# Antibody Fv design against a DUF424 family protein

The target is a DUF424 family protein from Candidatus Woesearchaeota archaeon.

Target sequence: MISIKFHENVVACCDNELIGKTFEEEKLFLNISKRFYEGELFDEEKVIKVLSEANNLSLVGEKIIGLALKEGFINEEDVIRVQGVPHAQIYICE

Starting Fv, numbered sequentially along each chain: VH: QVQLVESGGGLVKPGGSLRLSCAASGFTFSEYYMTWIRQAPGQGLEWVSYINIDGKRIYYADSVKGRFTISRDNAKNSLFLQMNSLRVEDTAVYYCARIEDFGAFDVWGQGTTVTVSS VL: DIQMTQSPSSLSASVGDRVTITCRASQSIRLYLNWYQQKPGKAPKLLIYAASILESGVPSRFSGSGSGTDFTLTISSLQPEDFATYYCQQSFNLSSLTFGQGTRLEIK

All structures and binding outcomes here are computed predictions, not measurements.

## The heavy CDR3 loop and target Arg35

Trial 1, heavy p.Asp101Gly + heavy p.Phe102Tyr + light p.Ser95Asn, is disfavored by the calculation, so the starting design remains the incumbent. There, heavy Asp101 hydrogen-bonds to target Ser33 and forms a salt bridge with target Arg35, while heavy Phe102 rests against target Phe36. Glycine cannot supply those side-chain bonds, a plausible cost, but the variant has no reliable placement to confirm it.

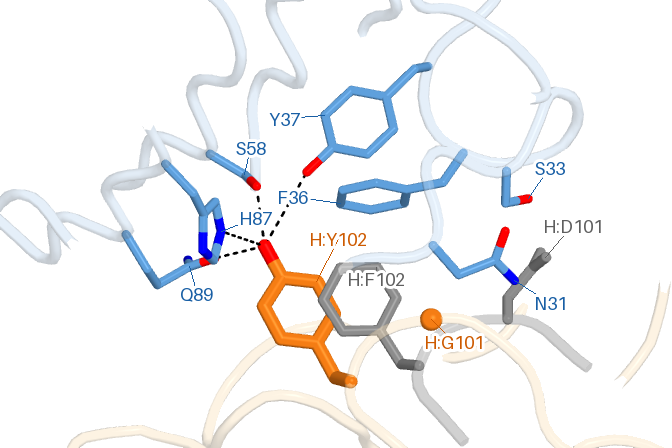
Heavy p.Asp101Gly + heavy p.Phe102Tyr near target Ser33 and Phe36, with old side chains gray, new ones orange and target residues blue. These views use one predicted model apiece and draw its polar contacts as dashes; the text follows the consensus of the predictions, so the two can differ.

Trial 2, heavy p.Asp101Leu + light p.Ser52Gln + light p.Ser95Arg, is far inferior by the score and is dropped. Both light serines only graze the target, whereas leucine removes a charge paired with target Arg35. Light Arg95 might also repel target Lys27, though the modelled complex is too uncertain to tell.

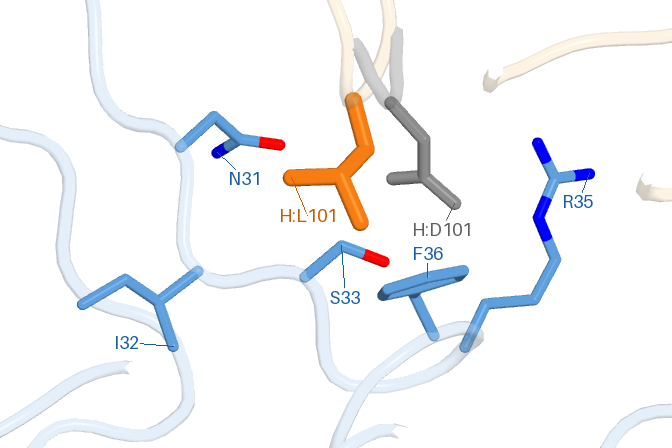
Heavy p.Asp101Leu, overlaid on the earlier pose, beside target Ser33, Arg35 and Phe36.

## The light loops and the target's Lys27 to Tyr37 stretch

Trial 3, light p.Arg30Tyr + light p.Leu94Phe, is favored by the calculation and becomes the incumbent. Light Tyr30 still touches target Ile80 but gives up arginine's hydrogen bond to the target Asp78 backbone. Light Phe94 keeps the backbone bond with target Lys27 and the packing against target Phe29, shedding leucine's contacts with target Glu24 and Leu28. Aromatic pairing may help, but no added contact explains the gain.

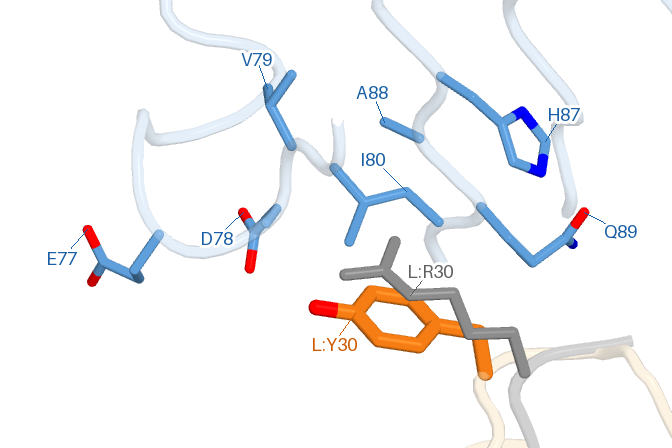
Light p.Arg30Tyr beside target Asp78 and Ile80.

Trial 4, heavy p.Asp101Gly + light p.Tyr32Arg + light p.Ile53Asn, is expected to hurt and is set aside. Heavy Gly101 bonds through its backbone to target Asn31, abandoning target Ser33 and Arg35. Light Arg32 exchanges packing against target His87 for a bond to the target Phe29 backbone. Light Asn53 retains target Phe36 but loses His7 and Val10. The new hydrogen bonds apparently cannot repay the lost charge pairing and nonpolar contact.

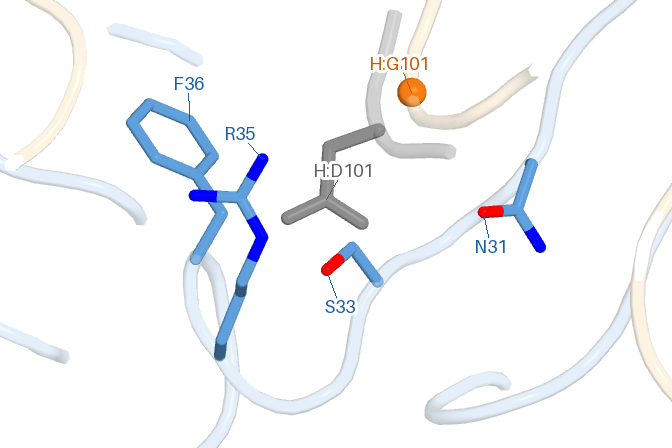
Heavy p.Asp101Gly with target Asn31, Ser33 and Arg35.

Trial 5, heavy p.Asp101Gln + light p.Asn93Trp, is inferior by the score, leaving the incumbent in place. Neutral heavy Gln101 lies against target Tyr37 instead of bonding to Ser33 and Arg35. Light Trp93, despite its bulk, simply touches target Lys27 as asparagine does, so losing the aspartate seems the likelier cause.

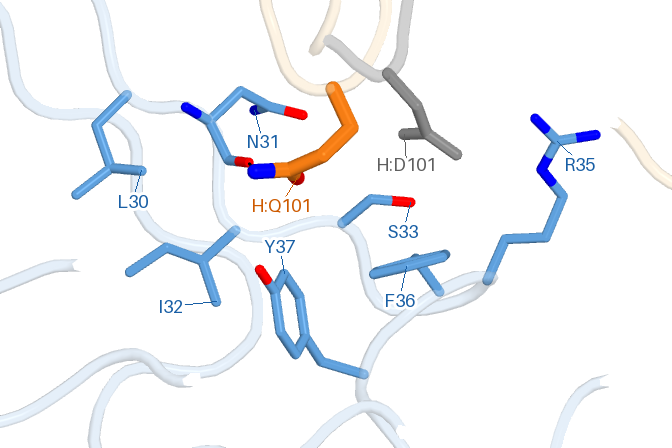
Heavy p.Asp101Gln among target Ser33, Arg35 and Tyr37.

Trial 6, heavy p.Glu100Gln + light p.Tyr30Arg + light p.Asn93His, is expected to help, and all three swaps carry forward. Restored light Arg30 regains the target Asp78 backbone bond and touches target Ile80 and His87. Light His93 moves from target Lys27 to Leu28. Heavy Gln100 stays marginal, but nearby heavy Phe102 gains a backbone bond to target Asn31. No swap can be credited alone, and both arginine and tyrosine at light 30 now appear in favored combinations.

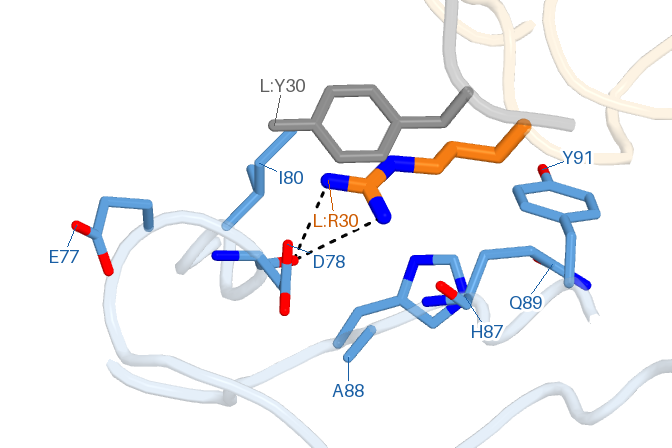
Light p.Tyr30Arg near target Asp78, Ile80 and His87.

## Around target Phe29, Phe36 and Gln89

Trial 7, heavy p.Tyr59Asp + heavy p.Phe102Tyr + light p.Glu55Asn, is strongly disfavored by the calculation and is discarded. Heavy Asp59 loses tyrosine's bond to the target Glu26 backbone, and light Asn55 loses the salt bridge to target Arg35. The Fv shifts, with heavy Tyr102 keeping target Phe36 and hydrogen-bonding to target Ser58 and Gln89. Those additions seem insufficient to replace the lost anchors.

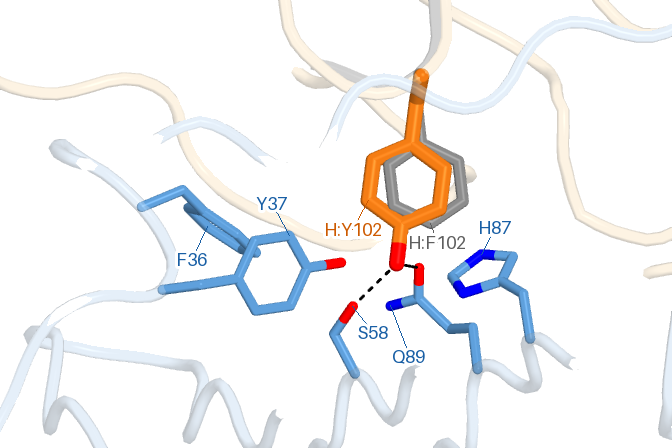
Heavy p.Phe102Tyr near target Phe36, Ser58 and Gln89, with the old binder overlaid on the new pose.

Trial 8, light p.Leu31Ile + light p.Ile53Leu + light p.Phe94Ser, is expected to be a much weaker binder and is not kept. In the incumbent, light Leu31 and Ile53 both meet target Phe36, and light Phe94 meets target Phe29. Small, polar serine would forfeit that aromatic packing, and altered branching could matter at the other sites. Without a dependable pose, both remain conjecture.

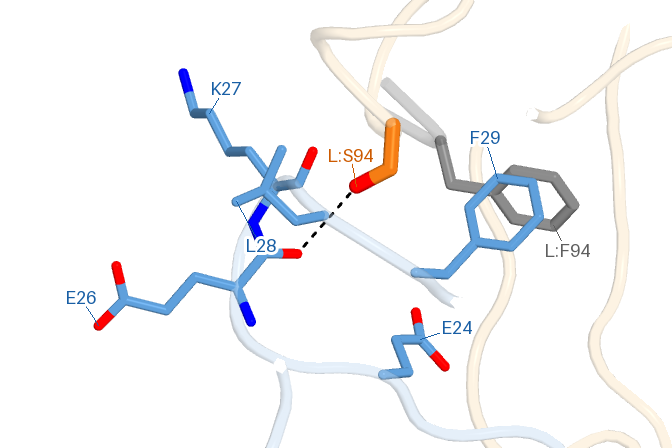
Light p.Phe94Ser beside target Lys27 and Phe29.

Trial 9, heavy p.Tyr33Phe + light p.Leu31Tyr + light p.Tyr32Leu, is inferior by the score, and the incumbent stands. Heavy Phe33 still packs but lacks the hydroxyl that bonds to target Glu24. As the pose moves, light Tyr31 bonds to the backbone of target His87 and Ala88, while light Leu32 leaves target Phe29, Leu30 and Asn31 for Ile80. Heavy Tyr50 also loses its bond to target Glu24, suggesting that this carboxylate is left short of partners.

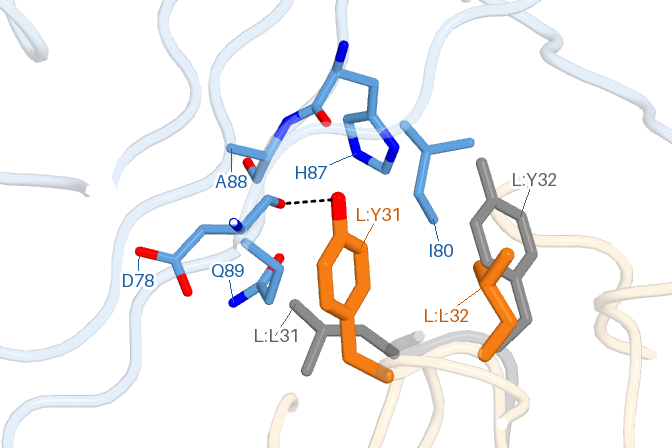
Light p.Leu31Tyr + light p.Tyr32Leu near target Ile80, His87 and Ala88, with the old binder overlaid on the new pose.

## Heavy CDR2 and light CDR1 along the target's strands

Trial 10, heavy p.Tyr50Arg + heavy p.Arg57Tyr + light p.Leu31Asp, is superior by the score and takes over as incumbent. The salt bridge to target Glu24 passes from heavy 57 to heavy 50, replacing a neutral hydrogen bond there, while heavy Tyr57 packs against the same glutamate. Light Asp31 keeps target Gln89 but releases Phe36. Heavy 50 may be the better seat for the positive charge, though no variant isolates it.

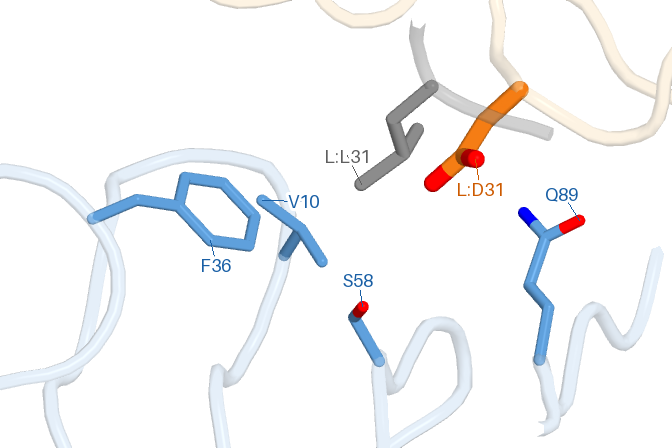
Light p.Leu31Asp with target Phe36 and Gln89.

Trial 11, heavy p.Tyr59Phe + light p.Arg30Gly, is expected to hurt greatly and is dropped. Each swap deletes a hydrogen bond to the target backbone: the heavy tyrosine's to Glu26 and the light arginine's to Asp78. Light Ser67 also loses its bond to target Gln89. These polar contacts probably steady the Fv on separate parts of the target.

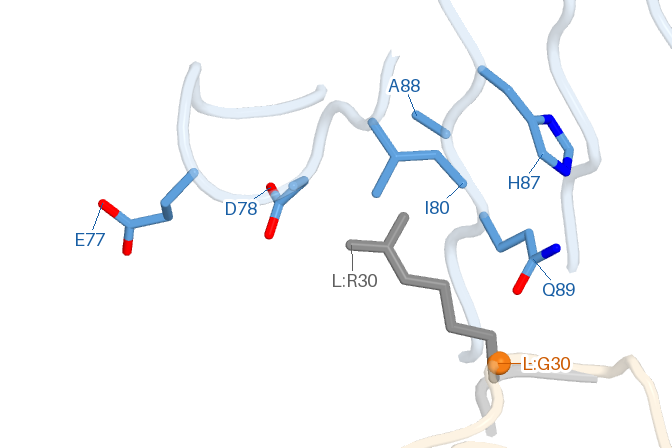
Light p.Arg30Gly near target Asp78 and Gln89.

## The surroundings of target Arg35 and Glu24

Trial 12, heavy p.Phe102Ala + light p.Tyr49Lys + light p.Ile53Gln, is far inferior by the score, so the incumbent holds. Heavy Ala102 no longer reaches target Phe36. Light Tyr49 packs against and hydrogen-bonds to target Arg35, whereas lysine puts a like charge beside it. Light Gln53 gains a bond to target Gln89 but loses target His7 and Phe36. Repulsion and poorer hydrophobic cover plausibly combine.

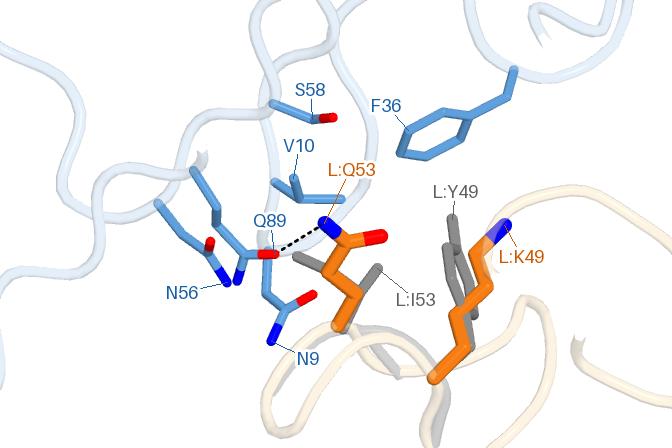
Light p.Tyr49Lys + light p.Ile53Gln near target Val10, Phe36 and Gln89, with the old binder overlaid on the new pose.

Trial 13, heavy p.Tyr33Trp + heavy p.Tyr57Arg + light p.Ser95Lys, is heavily disfavored by the calculation and goes no further. In the incumbent, heavy Tyr33 fits against target Thr22 and Phe29 and bonds to target Glu24, which heavy Tyr57 also touches. Tryptophan may crowd this site, and heavy Arg57 may sit poorly with Arg50 now present. The variant cannot be placed confidently enough to check.

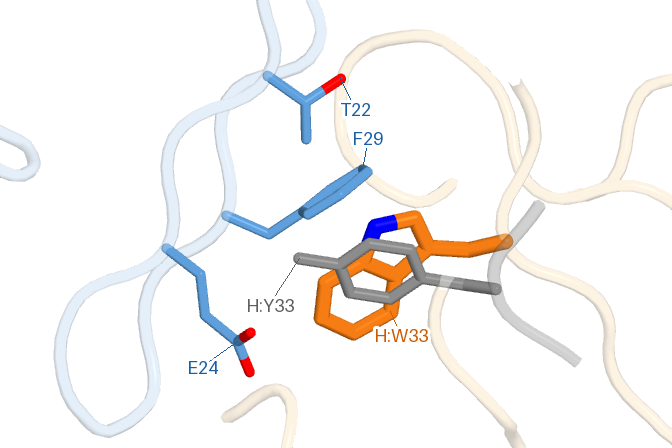
Heavy p.Tyr33Trp beside target Thr22, Glu24 and Phe29.

Trial 14, heavy p.Tyr57Phe + light p.Tyr49His + light p.Phe94Tyr, is expected to be a far weaker binder and is set aside. Heavy Phe57 and light Tyr94 preserve their predecessors' contacts, but the shorter light His49 loses target Arg35. The Fv repositions, and heavy Asp101 stops packing against target Ser33 and Arg35. This points toward light 49 without clearing the other swaps.

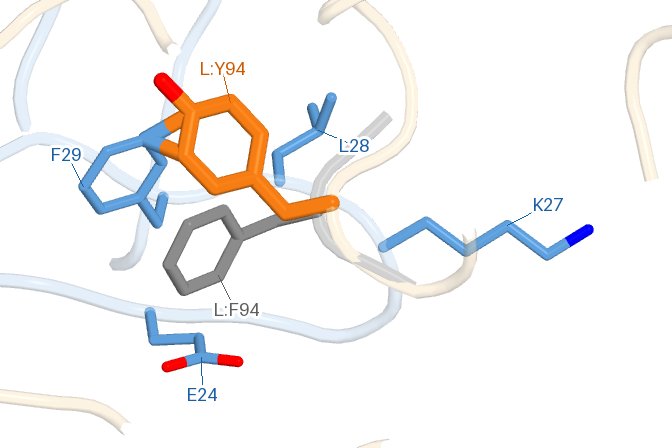
Light p.Phe94Tyr with target Lys27 and Phe29.

Trial 15, heavy p.Tyr57Gly + heavy p.Asp101Gln, is disfavored by the calculation and is not adopted. Glycine gives up packing against target Glu24, and heavy Tyr59 loses its bond to the target Glu26 backbone. Heavy Gln101 still bonds to target Ser33 but cannot form the salt bridge to target Arg35. Heavy Asp106 picks up that pairing, apparently without offsetting the combined losses.

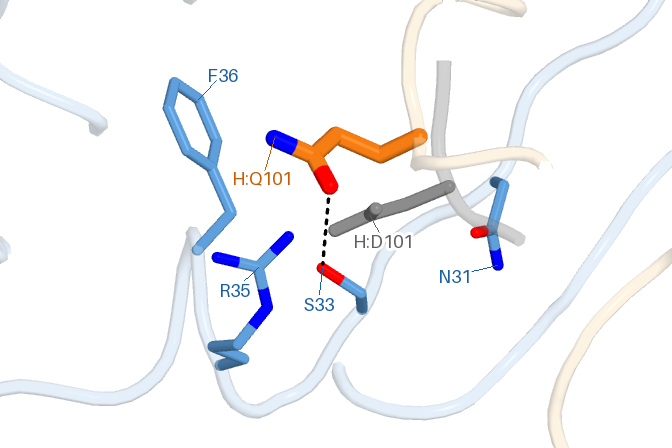
Heavy p.Asp101Gln near target Ser33, Arg35 and Phe36.

## The whole interface

The best design comes from trial 10 and is far superior to the start by the score, with a confidently predicted interface. It carries heavy p.Tyr50Arg + heavy p.Arg57Tyr + heavy p.Glu100Gln + light p.Leu31Asp + light p.Asn93His + light p.Leu94Phe.

Final Fv: VH: QVQLVESGGGLVKPGGSLRLSCAASGFTFSEYYMTWIRQAPGQGLEWVSRINIDGKYIYYADSVKGRFTISRDNAKNSLFLQMNSLRVEDTAVYYCARIQDFGAFDVWGQGTTVTVSS VL: DIQMTQSPSSLSASVGDRVTITCRASQSIRDYLNWYQQKPGKAPKLLIYAASILESGVPSRFSGSGSGTDFTLTISSLQPEDFATYYCQQSFHFSSLTFGQGTRLEIK

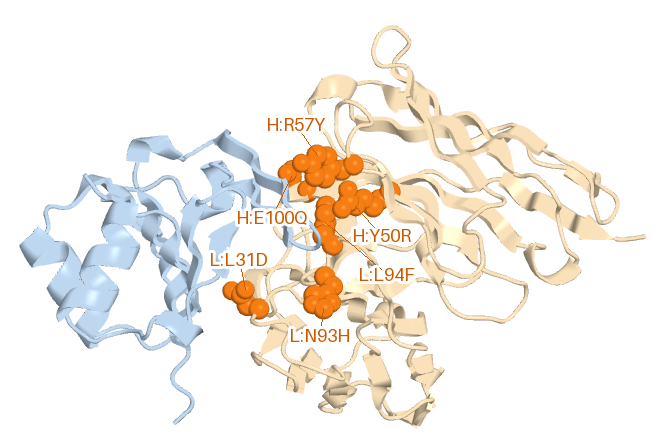
The final complex, with the target pale blue, the binder pale orange and side chains changed from the start as orange spheres.

Because the swaps come in groups, preferences at single positions are inferences. The predictions favor surrounding two target charges with opposite charges and tyrosines: heavy Asp101, light Glu55 and light Tyr49 for target Arg35, and heavy Arg50, Tyr33 and Tyr57 for target Glu24. They favor hydrophobic partners for the target's rings, with light Phe94 on target Phe29, and heavy Phe102 and light Ile53 on target Phe36. They also favor donors that reach the target backbone, heavy Tyr59 and light Arg30, although tyrosine is tolerated at light 30.

The calculations argue against neutralizing heavy 101, placing positive charge beside target Arg35, shrinking the hydrophobic contacts, or removing the hydroxyls of heavy Tyr33 and Tyr59. New contacts elsewhere are no assurance of a better prediction when these are lost.